# Fitting a minibinder to a cadherin-like beta sandwich

How do you get a small protein to hold on to a beta sheet? A sheet seldom offers a deep pocket, and its surface mixes greasy side chains with hydroxyls and charges that are already well served by water. A binder has to pay for whatever water it pushes aside. Our target is a cadherin-like beta sandwich domain-containing protein from Peribacillus simplex, and our binder is an 87-residue minibinder. Every structure and outcome here is a model's prediction of the interface, and none comes from the bench.

Here is the target: MNNLTVSSGEWNKSFESNEHTYHIEVDNDISSVEMNATTNASGATIEYDGESSKKVKIKDKAKTAISVTVSKDGERRTYVLVFEKGMDDGNG

And here is the starting binder: MLEYESADVYRDGDNPDHYRVDVEFRRPRGEPIYAFAFVDDLGEFAEVIARLRGGELVGIFRVPRSRMTRETLVREVRRRVERVLNQ

The predicted pose of the binder on its target:
């Protein structure tokens, strides 16, 4: 069973292994988010945006898209997280 | 201003409707620009999340399935990349 969590943020839907794209609203005072992916598959590899770093810097008034890839035996599954911060703080 | 150089499709092994397209754009001078388009084919339209290498989002958009081609995807990604680079 794969699980994917973040240190801060509100998910647009609960993580499910068969859903691949998520939007996460981050409070304005958050400047970085740590992702944590786990898997029950022995020997699986987890990559964050093609690098080993699981900490992502969140830009103010912007969206940041990060991919998390789980791989085993030549099979892979990619999850995309779109972090959103202050996008609705335009003119109101 | 950006010229199309190549697009390579990488399909997730357990979901053929969810894939990544790696797009390389050539510049007249300087290094190529690399972008990723993550596509989720939802039947009547595909949802695309496009970003530069390194995570900067250049767009989230939908393309009707009837107009979804590699050429259309690359054109829409290029337009958004150019907008970001020209800021």
């Amino acid at each position: 069973m794969n699980n994917l969590t973040v240190s801060s943020g509100e998910w647009n839907k609960s993580f499910e292994s068969n859903e691949h794209t998520y939007h996460i609203e981050v409070d304005n005072d958050i400047s970085s988010v740590e992702m944590n992916a786990t898997t029950n598959a022995s020997g699986a590899t987890i990559e964050y945006d093609g690098e080993s770093s699981k900490k992502v810097k969140i830009k103010d008034k912007a969206k940041t898209a990060i991919s998390v890839t789980v791989s085993k035996d030549g099979e892979r599954r990619t999850y995309v997280l779109v972090f959103e911060k202050g996008m609705d703080d335009g003119n109101g | 201003m950006l010229e199309y150089e190549s697009a390579d499709v990488y399909r997730d092994g357990d979901n053929p409707d969810h894939y990544r397209v790696d797009v390389e754009f050539r510049r007249p001078r300087g290094e190529p620009i690399y972008a990723f388009a993550f596509v989720d084919d939802l039947g009547e339209f595909a949802e695309v999340i496009a970003r530069l290498r390194g995570g900067e989002l250049v767009g989230i958009f939908r393309v009707p399935r009837s107009r979804m081609t590699r050429e259309t995807l690359v054109r829409e990604v290029r337009r958004r990349v150019e907008r970001v680079l020209n800021q």

Mutations are always in the binder. Each mutant is built from, and compared with, the parent sequence, meaning the best design up to that point. At the outset, the model cannot place the binder on the target with any certainty.

## The binder's loops and central strands

We begin with L57E, in a binder loop. In simulations of the complex, this mutant is predicted to bind less favorably than the parent sequence. A greasy side chain has become an acid, but neither version docks reliably, so contacts can't tell us why that matters. We keep the leucine.

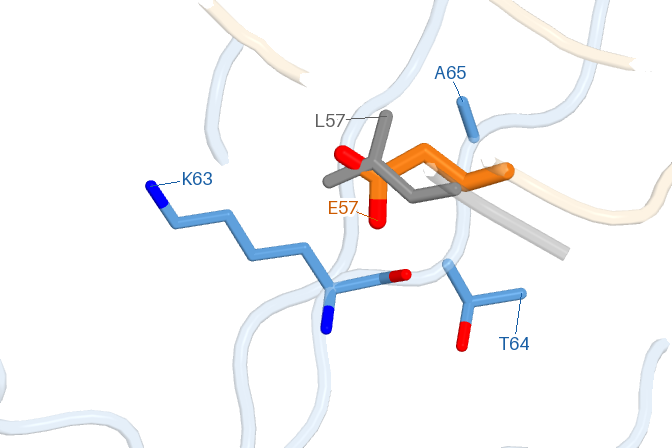
L57E near target K63, T64 and A65, with the old side chain gray, the new one orange and the target's residues blue, as in all the close-ups. Here and below, any dashes link polar atoms that lie close in one sampled model; some don't hold up in repeat predictions, and the text doesn't count them.

Next come G13P and G54N, both in loops, with F38E on the binder's third strand. Given these three, predicted binding drops. Two flexible glycines and an aromatic ring go at once, and with the placement still uncertain, we can't single out a cause.

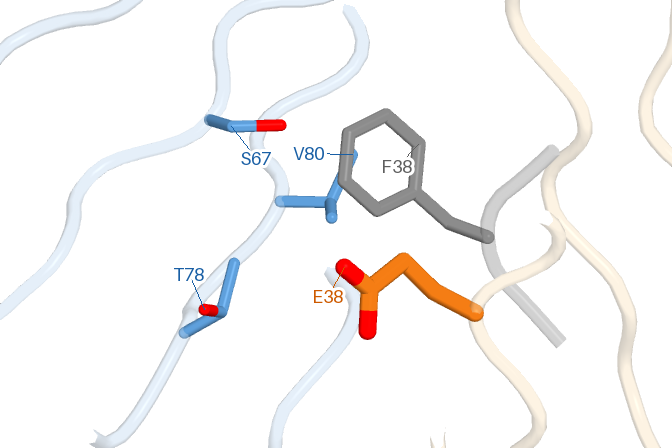
F38E with target S67, T78 and V80.

The thing to know about R51L, on the fourth strand, is that it leaves the modelled interaction about where it was. The arginine had no dependable position, while the leucine rests against target A65. That small nonpolar contact is apparently not enough, and arginine stays.

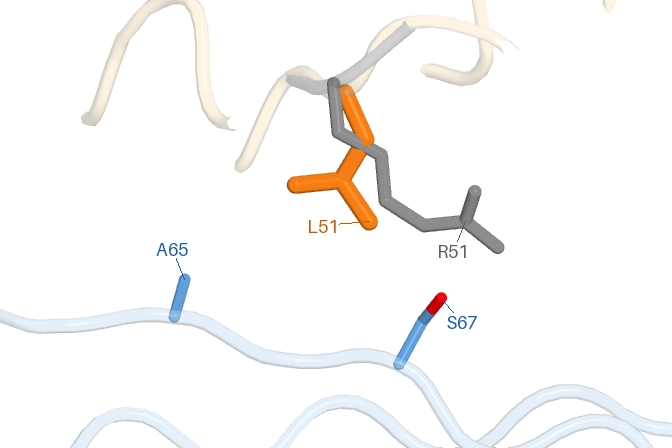
R51L with target A65 and S67, the old binder laid onto the new pose.

The loop pair G55Q and E56Q leaves the binder's predicted hold much as it was. Where the parent sequence had no settled pose, binder Q55 now lies against target D49 and hydrogen-bonds to its backbone, while Q56 finds no lasting partner. We carry neither forward.

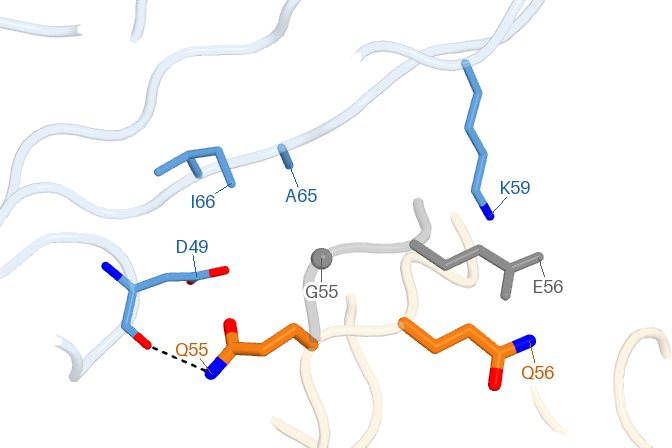
G55Q and E56Q with target D49, K59, A65 and I66.

## The loop after the first strand, and other contact points

Under G13A, the computed affinity moves upward. The binder now takes a defined position, with its A13 touching target E75 and making a backbone-to-backbone hydrogen bond with target R76. Glycine could make that same bond, so what does a methyl group add? Probably a little contact surface, and a loop with fewer shapes to choose from. This mutant becomes the parent sequence.

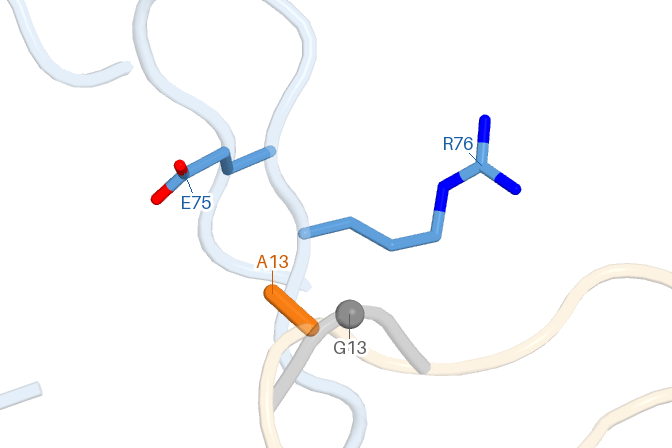
G13A with target E75 and R76.

Now take D14S with L57D. This mutant is predicted to bind far less favorably than the parent sequence. Binder D14 had a salt bridge with target R77, and binder L57 leaned on target K63; the mutant has no reliable pose. Serine cannot supply the charge, and aspartate is a poor stand-in for a greasy surface, even beside a lysine. Either could be responsible.

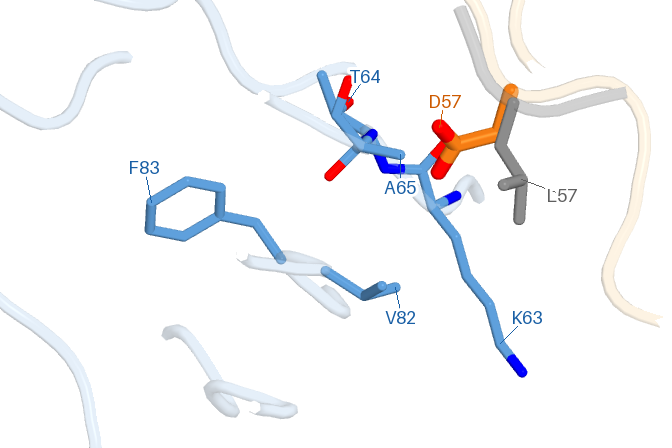
L57D with target K63, T64, A65, V82 and F83, the mutant laid onto the earlier design's pose.

Given D12M, E56L and I60V, predicted binding falls. In the parent sequence, binder D12 sits against target R77 and T78, hydrogen-bonding to both the side chain and the backbone of T78. Binder E56 pairs with target K59, and I60, on the fifth strand, only grazes target H23, K63 and V82. The mutant's placement is uncertain. Losing the two acids is a plausible cause, though their effects aren't separated.

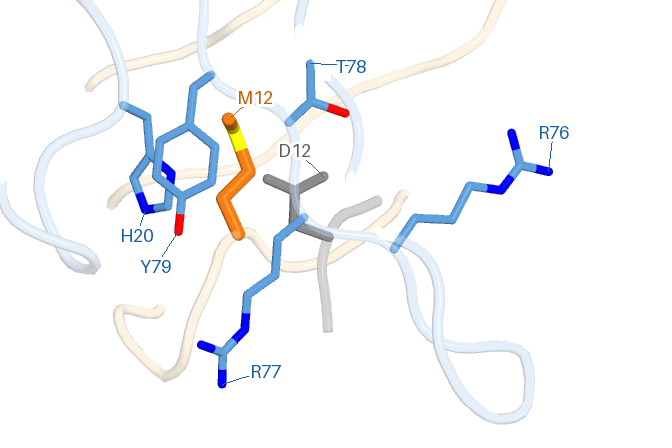
D12M with target H20, R76, R77, T78 and Y79.

What Y10R, D12P and R51K do together is weaken the modelled interaction. Binder Y10, on the first strand, had rested on target R76, so an arginine there risks repulsion. Proline lacks the carboxylate that D12 offered target T78. And binder R51 had a salt bridge to target D49 and hydrogen bonds to S67 and the A65 backbone, a spread that lysine would struggle to match. The pose dissolves, and all three are suspects.

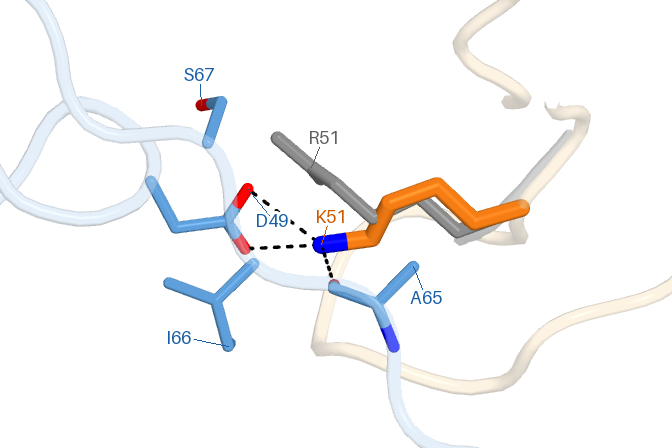
R51K with target D49, A65, I66 and S67.

I49R with L57M leaves the predicted hold far looser. Binder I49, on the fourth strand, had touched target V80, and L57 had touched target K63; now the model can't settle on a complex. Putting a charge against a valine looks costly, although the methionine may contribute too.

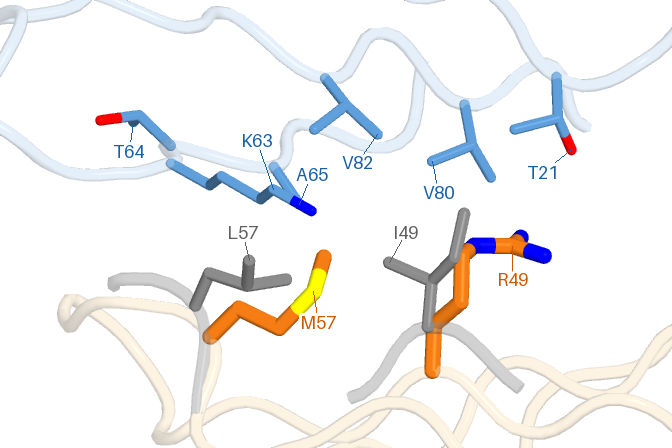
I49R and L57M with target T21, K63, T64, A65, V80 and V82.

Under H18Q alone, the computed affinity moves downward. This binder loop histidine lay against target H20 and hydrogen-bonded to the backbone of target T78. With glutamine, the docking becomes uncertain. An amide can also form hydrogen bonds, so the ring's shape may be what counts in this arrangement.

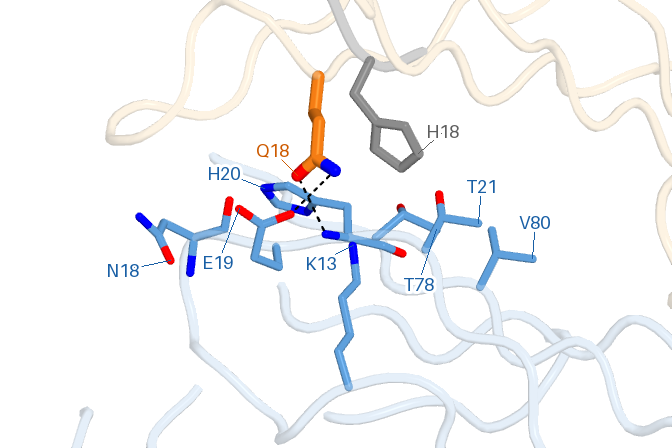
H18Q with target K13, N18, E19, H20, T21, T78 and V80.

Then we have D12E, which is predicted to bind less favorably than the parent sequence. The charge is unchanged and the side chain is just one carbon longer, yet the pose that held D12 against target R77 and T78 is no longer dependable. I read this as a matter of reach: hydrogen bonds to T78 need the carboxylate in the right spot. That also fits the methionine and proline mutants. Through all of this, the parent sequence has kept only G13A.

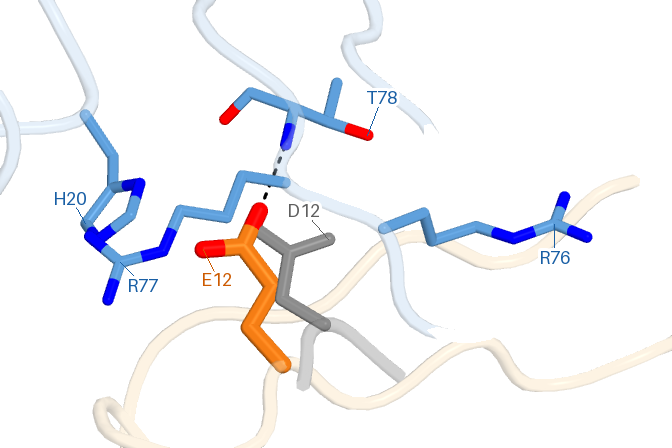
D12E with target H20, R76, R77 and T78.

## The binder's sheet and its surroundings

Given F38Y, predicted binding rises. The phenylalanine lay across target S67, T78 and V80. Tyrosine keeps those contacts and adds a hydrogen bond to S67, which seems a good match for a patch that is part hydroxyl and part hydrocarbon. We carry Y38 forward.

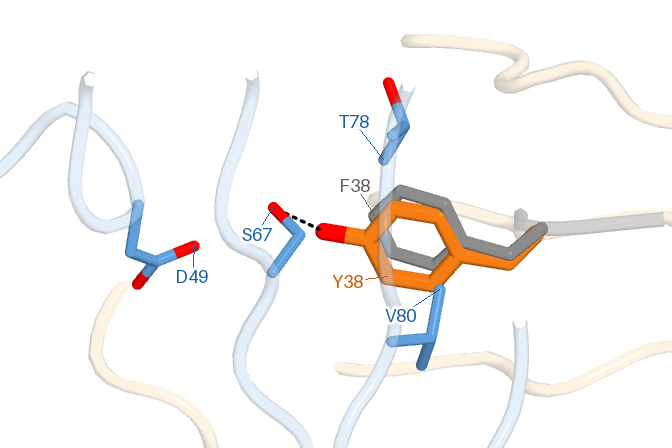
F38Y with target D49, S67, T78 and V80.

The combined effect of D40E, R51H and L57F is to strengthen the modelled interaction. On the third strand, binder D40 only brushed target H20, whereas the longer E40 hydrogen-bonds to target T21. Binder H51 gives up the arginine's salt bridge with target D49, but keeps the bond to the A65 backbone, lies along A65, I66 and S67, and hydrogen-bonds to S67. Binder F57 covers target A65 as well as K63, though the leucine's backbone bond to K63 goes.

Things shift elsewhere too: binder D14 engages target H20, while binder H18 loses its contacts with H20 and T78. We can't divide the credit from this mutant, and all three mutations enter the parent sequence.

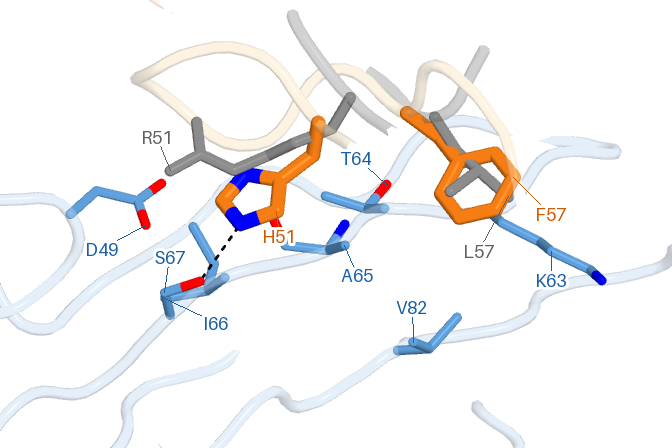
R51H and L57F with target D49, K63, T64, A65, I66, S67 and V82.

R20K, L52E and E56D leave the predicted hold looser. Binder R20, on the second strand, hydrogen-bonded to target T69 and touched T78, while sitting close to the like charge of target R76. Lysine keeps the positive charge and bonds to the R76 backbone instead. Binder L52 scarcely reached target D49, E52 makes no lasting contact, and D56 preserves the salt bridge to target K59. Some contacts appear elsewhere, but binder D12 and D14 lose hydrogen bonds to the target's T78 backbone and H20, respectively. That disturbed loop may be the cost, and we keep none of these mutations.

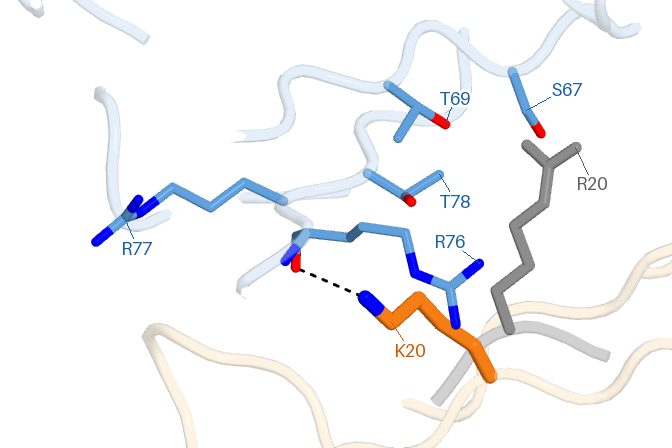
R20K with target S67, T69, R76, R77 and T78.

Under R20M, F36Y, Y38V and I49E, the computed affinity moves sharply downward, and no reliable pose remains. Binder R20 had its bond to target T69, and F36 touched target D49. By now, binder Y38 spans target H20, T21, T78 and V80, and I49 covers T21, V80 and V82. Shrinking that ring and putting an acid beside the valines probably spoils the nonpolar center, though four simultaneous mutations can't prove it. The parent sequence stands.

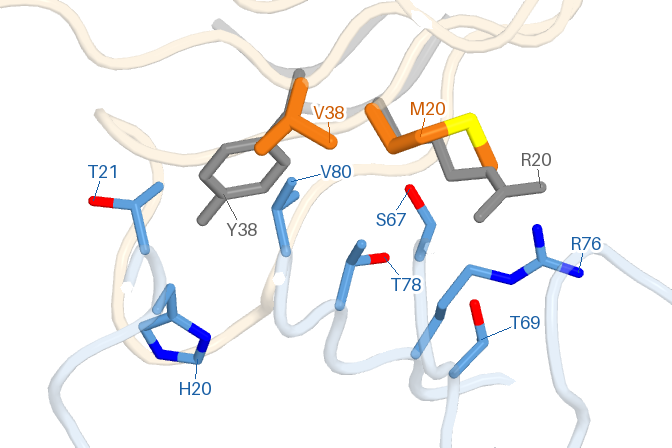
R20M and Y38V with target H20, T21, S67, T69, R76, T78 and V80, the mutant laid onto the earlier design's pose.

In simulations, the mutant with R20A and Y34R is predicted to bind more favorably than the parent sequence. Binder A20 gives up the hydrogen bond to target T69, still touches T78, and no longer brings a positive charge near target R76. Position 34, on the third strand, has no steady contact before or after, while binder R53 gains a salt bridge with target E51. Relief of repulsion is a reasonable guess. Methionine also removed that charge, but it came with other drastic mutations, so the idea is never tested alone. We keep both.

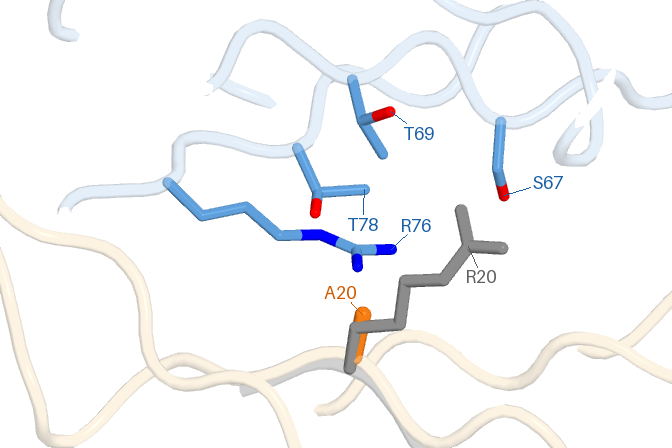
R20A with target S67, T69, R76 and T78.

Given F57L, a return to the original residue, predicted binding drops. Phenylalanine touched target K63 and A65, and leucine reaches only K63. Here one of the earlier three mutations is isolated, and the ring earns its place, presumably by covering more surface. F57 stays.

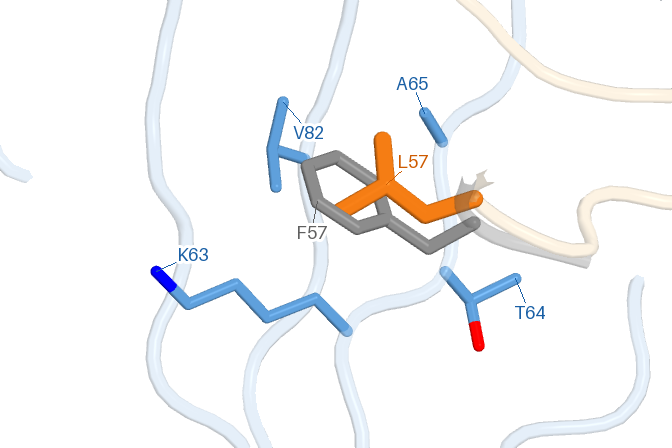
F57L with target K63, T64, A65 and V82.

The thing to know about S6R, Y19L, M68F and L73A is that together they strengthen the modelled interaction. They sit on the binder's first strand, second strand, a loop and the helix, and none has a steady target contact before or after. Elsewhere, binder D8 gains a salt bridge with target R76, Y10 hydrogen-bonds to T78, and A13 touches R77. Binder D12 lets go of target H20, and A20 of T78. The binder may be settling differently, but direct contacts don't explain the gain. All four are kept.

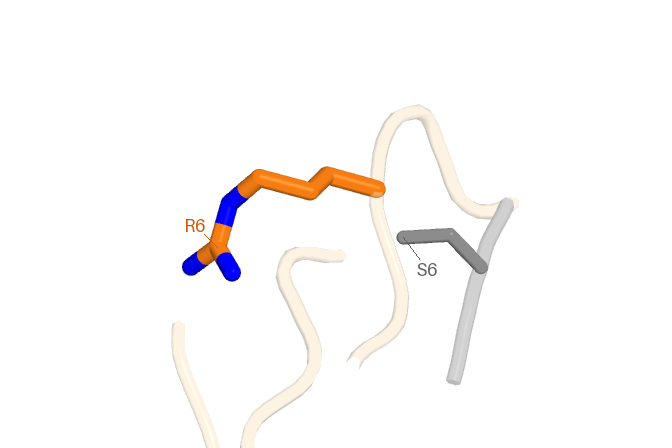
S6R, with no target residue close enough to be drawn.

## The whole interface

That mutant is the best design overall. It is predicted to bind far better than the start, and the model is confident of its interface.

Here is its sequence: MLEYERADVYRDADNPDHLAVDVEFRRPRGEPIRAFAYVEDLGEFAEVIAHLRGGEFVGIFRVPRSRFTRETAVREVRRRVERVLNQ

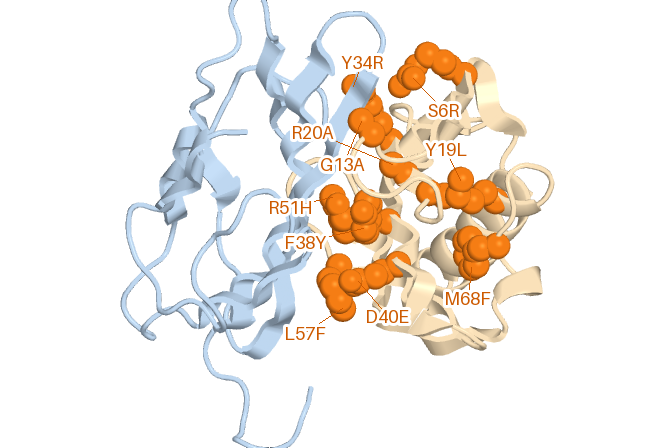
The whole final complex, with the target pale blue, the binder pale orange and the side chains that differ from the start as orange spheres.

So what does this target want? At the center, the predictions favor nonpolar cover for target T21, T78, V80 and V82, supplied by a tyrosine at binder position 38 and an isoleucine at 49. Alongside, they favor rings lying over the target's strands: F57 on K63 and A65, H51 along A65 to S67, and F36 on D49 and S67. Of those three, only F57 is tested by itself.

Along target R76, R77 and T78, the predictions favor an acidic, closely fitted stretch of binder. D8 and D14 pair with the arginines, Y10 and the short D12 hydrogen-bond to T78, and alanine at 13 makes a backbone bond with R76. Around the rim, binder N15 bonds to target H20, E40 to T21, and R53 to E51, while the backbones of G54 and G55 reach target D49 and A65.

The predictions argue against lengthening binder D12, or putting leucine or an acid at 57. More tentatively, since the evidence comes from combined mutations, they disfavor a charge at 49, the loss of the ring at 38, and positive side chains facing target R76.